Side-chain replacements in an antibody against a Streptomyces XRE family regulator

The target is an XRE family transcriptional regulator from Streptomyces.

Target sequence: MPPQDHPAWLRAERRALGDRIRERRMWRDLTQEKLAERAGVSRDTVQRIERGTNDPRYSDLARIARALDTPLAQLVG

Starting antibody Fv, numbered sequentially along each chain: VH: QVQLVQSGAEVKKPGASVKVSCKASGYTFTFHTIHWVRQAPGQGLEWMGRIYPIDGGEKYAPRLQDRVTMTRDTSTSTVYMELSSLRSEDTAVYYCARVVYYDGILILVWGQGTTVTVSS VL: DVVMTQSPLSLPVTLGQPASISCKSSQSLVDDDGDTALNWFQQRPGQSPRRLIYKLSNRDSGVPDRFSGSGSGTDFTLKISRVEAEDVGVYYCMQSGQGKFTFGQGTRLEIK

In silico complex, binder last:
Amino acid sequence: MPPQDHPAWLRAERRALGDRIRERRMWRDLTQEKLAERAGVSRDTVQRIERGTNDPRYSDLARIARALDTPLAQLVG
Amino acid sequence: QVQLVQSGAEVKKPGASVKVSCKASGYTFTFHTIHWVRQAPGQGLEWMGRIYPIDGGEKYAPRLQDRVTMTRDTSTSTVYMELSSLRSEDTAVYYCARVVYYDGILILVWGQGTTVTVSS
Amino acid sequence: DVVMTQSPLSLPVTLGQPASISCKSSQSLVDDDGDTALNWFQQRPGQSPRRLIYKLSNRDSGVPDRFSGSGSGTDFTLKISRVEAEDVGVYYCMQSGQGKFTFGQGTRLEIK
């Protein structure tokens, strides 16, 4: 199921995750490009996850969490 | 309902310190930053700094960094702002504000404000 | 640090007439998403600030359509097409794109 077709509650969860990632990135004074470089993912991947328009892979989230020096559990809730 | 409830008004003499509390409710306290903003009588809004309650990390406005300290107590969901070496120009209403992103949009919820008066 | 400069600082207006407030930033407010992180707030006497406009031109919920925001890069404008008595207060631009936020000095709107 493409992310745009997800039920409203799941779209809301993706947005909340993206918002938490954005907040942590900004706390670290990182651009999306710099976070992507640290995490070993594309800048587009970071942007889509932060916007909640992508159904993220677990591996992308784990890499981002490590790059933010934050346990993944604190990002996913 | 998200609420930020601040401590009551304070009257201080020059050279003293003041510590204002901001108790948060209605959301997961550790997930979002709390900012402090003050407003002197007849003046605009001045950002003082922010604290991230999950780890207690702070960032302060350069103009105030030598005099301001922000802390939090996760067990009471409360943030504190302490301003030392008070001067008459520190007379202001002090606001805490919870800052979140919702759908990429910055949203602020303000406390009711705490009046601090510094006079000799 | 980003500096936000508003003009005018005082704006007396006749009821029913348009009002325009300018805000300039010392650097571009375009964020990583290509959105402009420029907000407008209204503060009525004795109240906490209320957001009117976010991301340059989007009206917040419940904000009348007589309020509009526009601009580019570093130059921004808030317009009120027909000023009403309830519009009295101080208006602030605010940038939000740097992990902290910075206000302009404020523009006091008063009815002549």

All structures and binding effects described here are computed, and only experiments could confirm them.

Heavy-chain Gly57Ile is predicted to bind far worse than the starting design, which serves as the template until a variant improves on it. In the template, this CDR-H2 glycine only grazes target Trp27. The isoleucine variant cannot be placed on the target with confidence, so its contacts are unknown. A branched side chain may lack room here, or the loop may need a backbone shape that glycine adopts more easily.

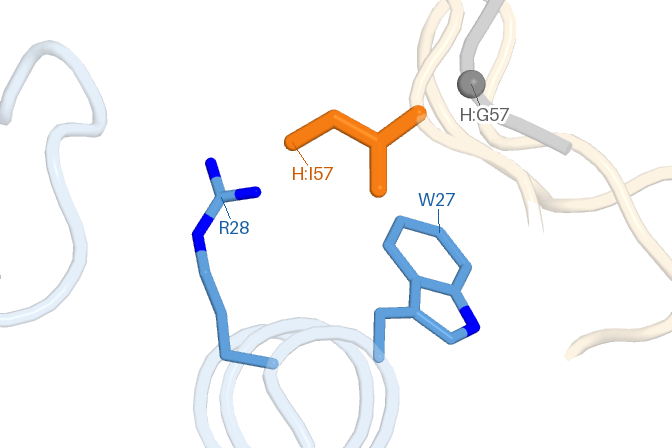
Heavy-chain Gly57Ile, with the old residue in gray, the new side chain in orange and target Trp27 and Arg28 in blue. Only one of the repeated predictions is pictured each time, with dashes for its possible hydrogen bonds; the text follows the consensus of the predictions, so the two can differ.

Light-chain Ser96Lys also makes predicted binding far worse. The serine, in CDR-L3, has only marginal contact with target Met26, and the lysine variant yields no reliable model of the complex. With so little direct contact to lose, the likelier difficulty is fitting a long, charged side chain into the space of a small one.

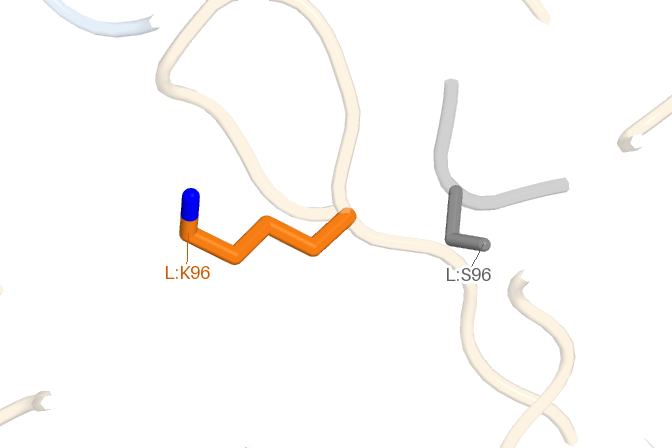
Light-chain Ser96Lys, with no target residue near enough to be shown.

With light-chain Asp33Gln, the antibody is predicted to bind far worse. This CDR-L1 aspartate forms salt bridges with target Arg22 and Arg51 and hydrogen bonds with target Gln32 and Gln47. Glutamine can still form hydrogen bonds, but it is longer and uncharged. The variant has no dependable binding arrangement, which suggests that this template relies on the charge pairing.

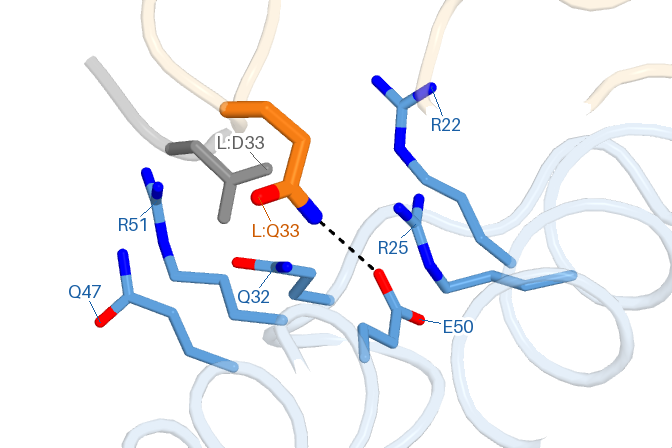
Light-chain Asp33Gln among target Arg22, Arg25, Gln32, Gln47, Glu50 and Arg51.

Heavy-chain Val100Phe leaves predicted binding about the same. Valine and phenylalanine alike only brush target Glu23 from this CDR-H3 position. Elsewhere, heavy-chain Asp55 gains a salt bridge with target Arg28, while light-chain Asp33 comes close to the like charge of target Glu50. These changes may offset each other, and the template keeps its valine.

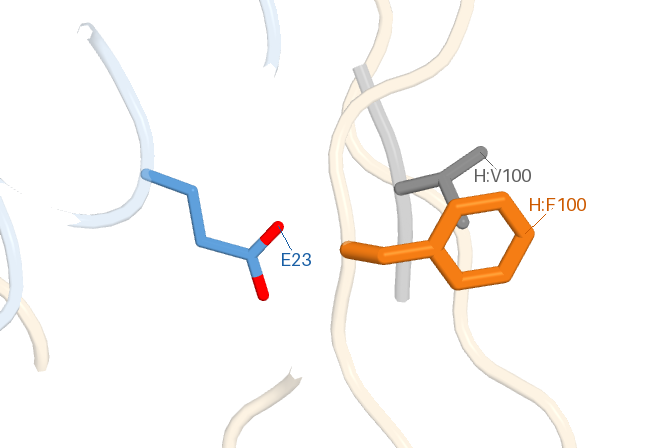
Heavy-chain Val100Phe beside target Glu23.

Heavy-chain Tyr52Gly is predicted to bind worse. The CDR-H2 tyrosine lies against target Arg24 and Trp27 and forms a hydrogen bond with that arginine. Glycine removes both ring and hydroxyl, and the variant's position on the target becomes uncertain. The loss of a broad packing surface is a plausible cause.

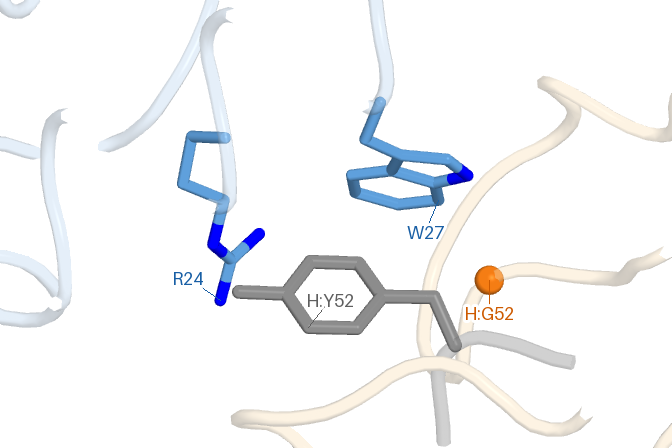
Heavy-chain Tyr52Gly with target Arg24 and Trp27.

At the same position, heavy-chain Tyr52Trp is predicted to bind about as well as the template. Tryptophan gives up the hydrogen bond but still rests on target Arg24 and Trp27, and it also reaches target Glu23. Read alongside the glycine variant, this suggests that an aromatic surface matters more here than the hydroxyl. Tyrosine stays in the template.

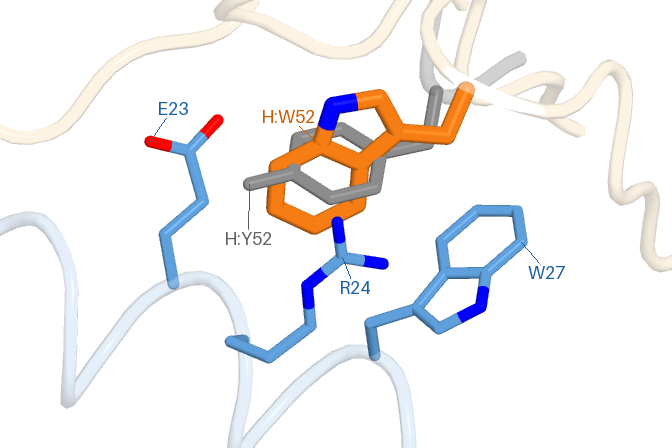
Heavy-chain Tyr52Trp with target Glu23, Arg24 and Trp27.

Light-chain Gln98Trp makes no appreciable difference to predicted binding. The CDR-L3 glutamine skims target Met26 and Asp29, whereas tryptophan settles against target Thr31. A small polar residue such as threonine may offer too little nonpolar surface to reward a large ring, and the replacement is not kept.

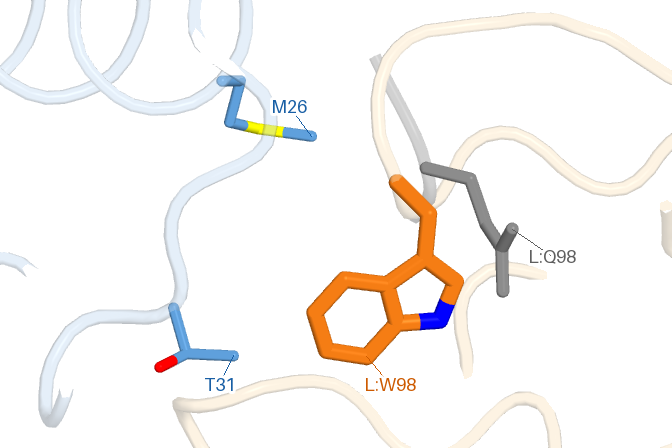
Light-chain Gln98Trp near target Met26 and Thr31.

For heavy-chain Asp55Ala, predicted binding is far worse. The CDR-H2 aspartate makes only slight contact with target Arg28, and the alanine variant gives no trustworthy complex. That contact alone does not explain so large an effect. The carboxylate might attract the target's arginines from a distance or help hold its own loop in shape.

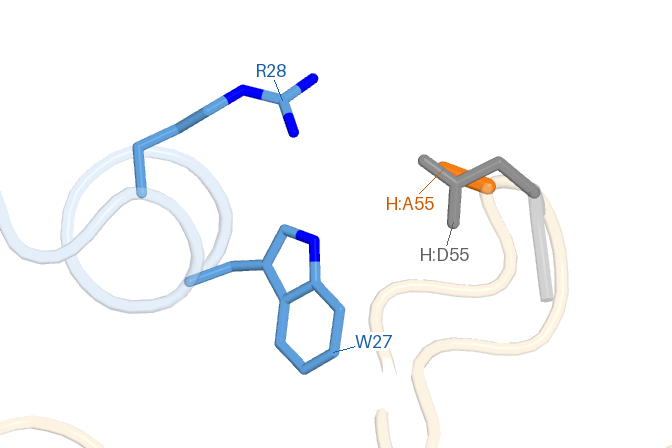
Heavy-chain Asp55Ala, superimposed on the template's pose, with target Trp27 and Arg28.

Light-chain Asp32Tyr is predicted to bind far worse. This CDR-L1 aspartate forms a salt bridge with target Arg25, fits against target Thr31 and Gln32, and hydrogen-bonds to the backbone of the latter. Its own backbone bonds to target Arg43 and Gln47. No convincing placement emerges for the variant, probably because a bulky, neutral ring both removes the charge pair and crowds this polar network.

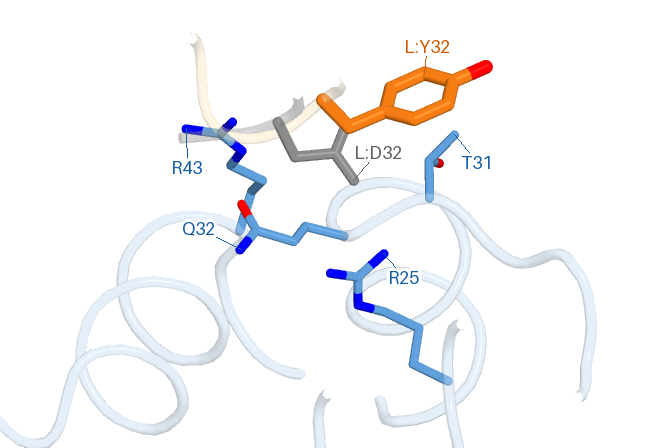
Light-chain Asp32Tyr, superimposed on the template's pose, with target Arg25, Thr31, Gln32 and Arg43.

Predicted binding is essentially unchanged by heavy-chain Lys59Arg. Either side chain reaches from CDR-H2 to form a salt bridge with target Asp29. The site appears to accept a positive charge in either form, and lysine remains in the template.

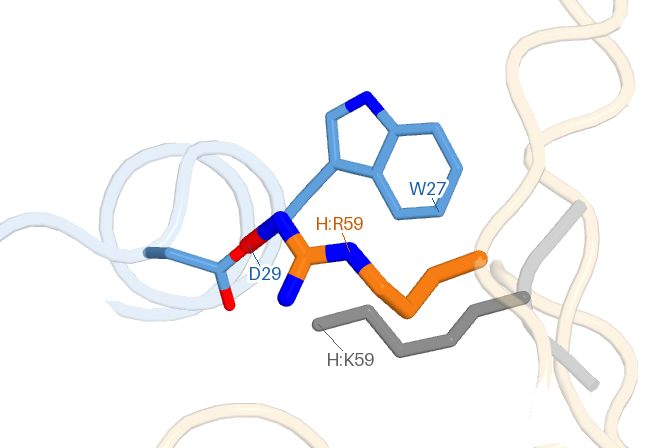
Heavy-chain Lys59Arg beside target Trp27 and Asp29.

Light-chain Gly97Leu is predicted to bind better. The CDR-L3 glycine lightly touches target Met26, yet leucine makes no consistent target contact of its own. Instead, light-chain Gln98 gains a hydrogen bond to the backbone of target Leu30, and light-chain Lys100 gains a salt bridge with target Asp29, while heavy-chain Tyr52 loses its hydrogen bond to target Arg24. Leucine may act indirectly, restricting a flexible loop so that its neighbors are better placed. This variant becomes the template.

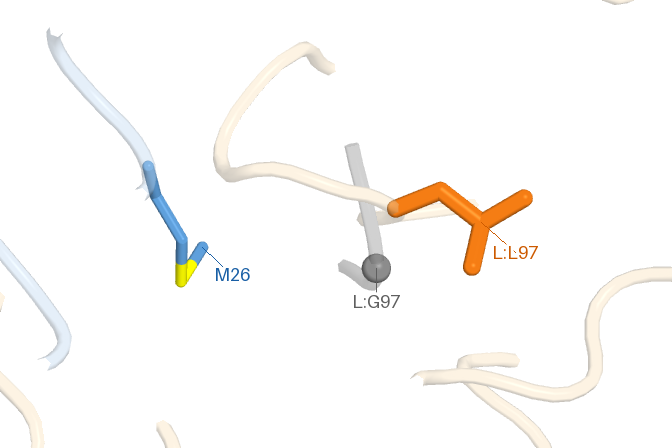
Light-chain Gly97Leu near target Met26.

Adding light-chain Gly99Phe gives a variant predicted to bind far better. Where glycine scarcely reaches target Met26, the phenylalanine in CDR-L3 lies against target Glu23, Met26 and Trp27, which share one face of a helix. Heavy-chain His32 gains packing against target Glu23, and heavy-chain Thr33 hydrogen-bonds to the same glutamate through both side chain and backbone. Burying the nonpolar methionine and tryptophan surfaces probably helps outweigh the losses, which include hydrogen bonds from heavy-chain Lys59 to target Trp27 and from heavy-chain Tyr101 to target Glu23. The template now carries light-chain Gly97Leu + Gly99Phe.

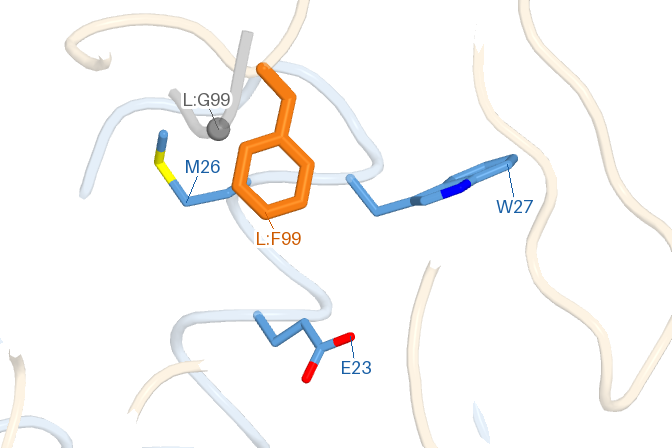
Light-chain Gly99Phe with target Glu23, Met26 and Trp27.

Heavy-chain Tyr102His is predicted to bind much like this new template. Both rings sit in CDR-H3 at the very edge of contact with target Asp19, so there seems to be little to gain or lose. The replacement is not carried forward.

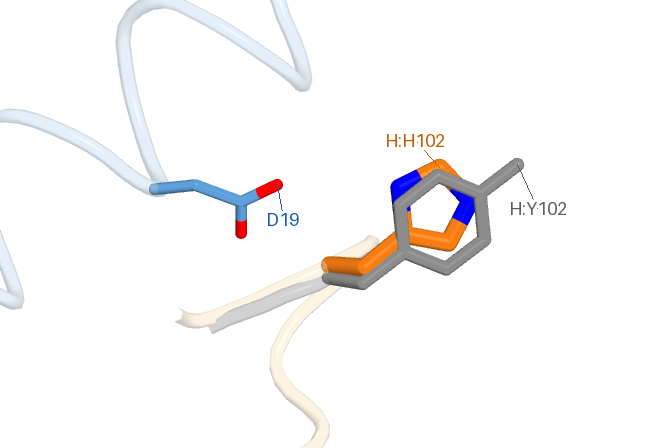
Heavy-chain Tyr102His near target Asp19.

With heavy-chain Ile54Lys, predicted binding again holds level. Both side chains lean on target Gln74 from CDR-H2, the hydrocarbon stretch of lysine presumably standing in for isoleucine. Heavy-chain Tyr52 gains a hydrogen bond to that glutamine without evident benefit, and the template is unchanged.

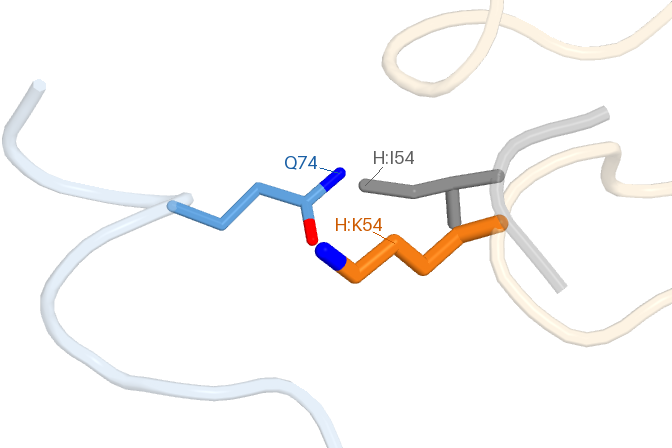
Heavy-chain Ile54Lys beside target Gln74.

Heavy-chain Tyr101Phe has no clear effect on predicted binding. Phenylalanine preserves the packing of this CDR-H3 tyrosine against target Asp19, Arg22, Glu23 and Met26. The ring therefore seems to do the work, with little help from the hydroxyl. The template retains tyrosine.

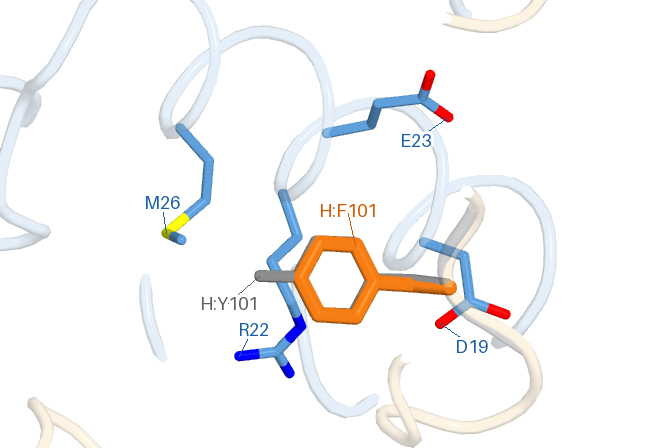
Heavy-chain Tyr101Phe with target Asp19, Arg22, Glu23 and Met26.

The heavy-chain Ile54Gly variant is predicted to bind better. Glycine gives up most of isoleucine's contact with target Gln74, but CDR-H1 takes it over: the backbone of heavy-chain Thr30 hydrogen-bonds to that glutamine, and heavy-chain Phe31 packs against target Gln74 and Gly77. Since isoleucine and lysine fare alike, removing bulk or freeing the backbone may be what lets the neighboring loop approach. The replacement joins the template.

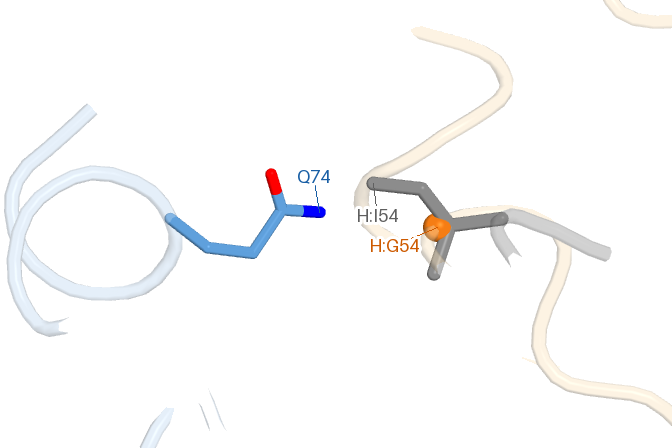
Heavy-chain Ile54Gly beside target Gln74.

Light-chain Asp33Gln, now made in the updated template, leaves predicted binding about the same. The aspartate's salt bridges with target Arg22 and Arg51 disappear, as does its hydrogen bond to target Gln47. However, glutamine packs against and hydrogen-bonds to target Arg51, and light-chain Asp31 takes up a salt bridge with target Arg22. This compensation, along with the added contacts elsewhere, may explain why a replacement so costly in the starting design is tolerated here. The aspartate is kept.

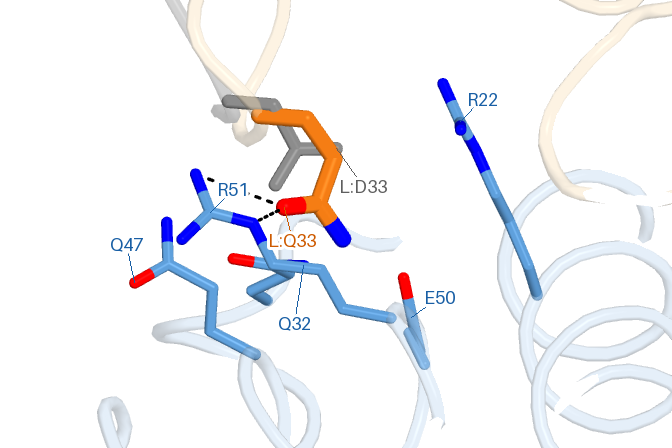
Light-chain Asp33Gln among target Arg22, Gln32, Gln47, Glu50 and Arg51.

Heavy-chain His32Gly is predicted to bind on a par with the template. The CDR-H1 histidine packs against and hydrogen-bonds to target Glu23, which glycine hardly reaches. Heavy-chain Thr33 also loses its backbone hydrogen bond to that glutamate, and heavy-chain Asp103 comes near the like charge of target Asp19. The contacts do not explain why these changes cost so little. Histidine stays.

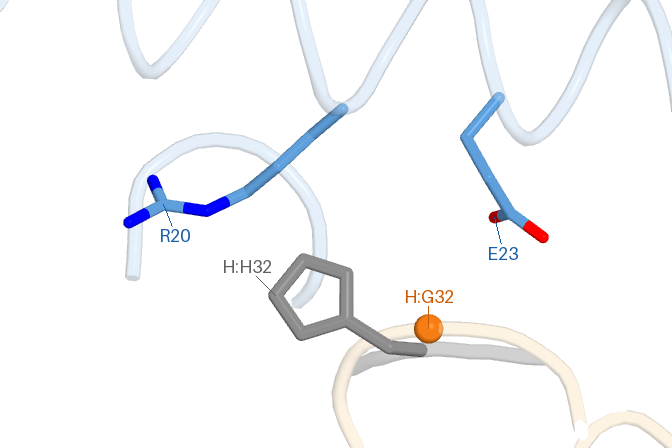
Heavy-chain His32Gly with target Arg20 and Glu23.

The best design in the series combines light-chain Gly97Leu + Gly99Phe with heavy-chain Ile54Gly. It is predicted to bind far better than the starting design, and its interface is modelled with confidence.

Final sequence: VH: QVQLVQSGAEVKKPGASVKVSCKASGYTFTFHTIHWVRQAPGQGLEWMGRIYPGDGGEKYAPRLQDRVTMTRDTSTSTVYMELSSLRSEDTAVYYCARVVYYDGILILVWGQGTTVTVSS VL: DVVMTQSPLSLPVTLGQPASISCKSSQSLVDDDGDTALNWFQQRPGQSPRRLIYKLSNRDSGVPDRFSGSGSGTDFTLKISRVEAEDVGVYYCMQSLQFKFTFGQGTRLEIK

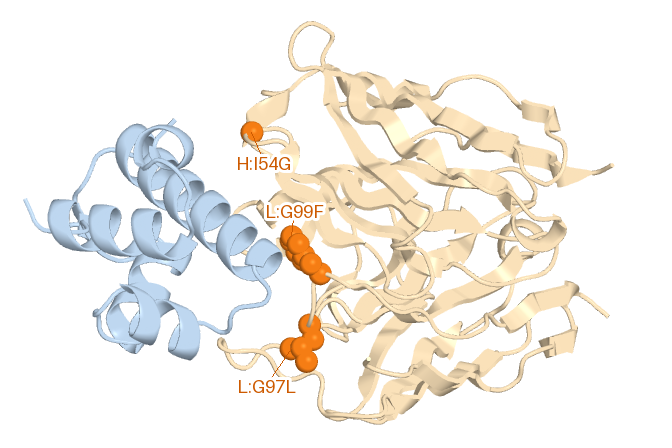
The whole final complex, with the target in pale blue, the antibody in pale orange and side chains that differ from the start as orange spheres.

Against this target, the predictions favor aromatic rings over the helical surface formed by target Glu23, Arg24, Met26 and Trp27. Phenylalanine at light-chain position 99 brings the largest predicted gain, while heavy-chain position 52 accepts tyrosine or tryptophan and heavy-chain position 101 accepts tyrosine or phenylalanine. Leucine at light-chain position 97 and glycine at heavy-chain position 54 are also favored, apparently for the contacts they allow other residues to make.

Around these rings, the predictions favor complementary charge. In the final model, light-chain Asp32 pairs with target Arg25, heavy-chain Asp55 with target Arg24, and heavy-chain Lys59 with target Asp29, a role that arginine also fills in the starting design. Light-chain Asp33 suits target Arg22 and Arg51, with glutamine tolerated only in the later template. The replacements to avoid, judged in the starting design, are alanine at heavy-chain position 55, glycine at heavy-chain position 52, tyrosine at light-chain position 32, and the larger isoleucine and lysine in place of heavy-chain Gly57 and light-chain Ser96, respectively.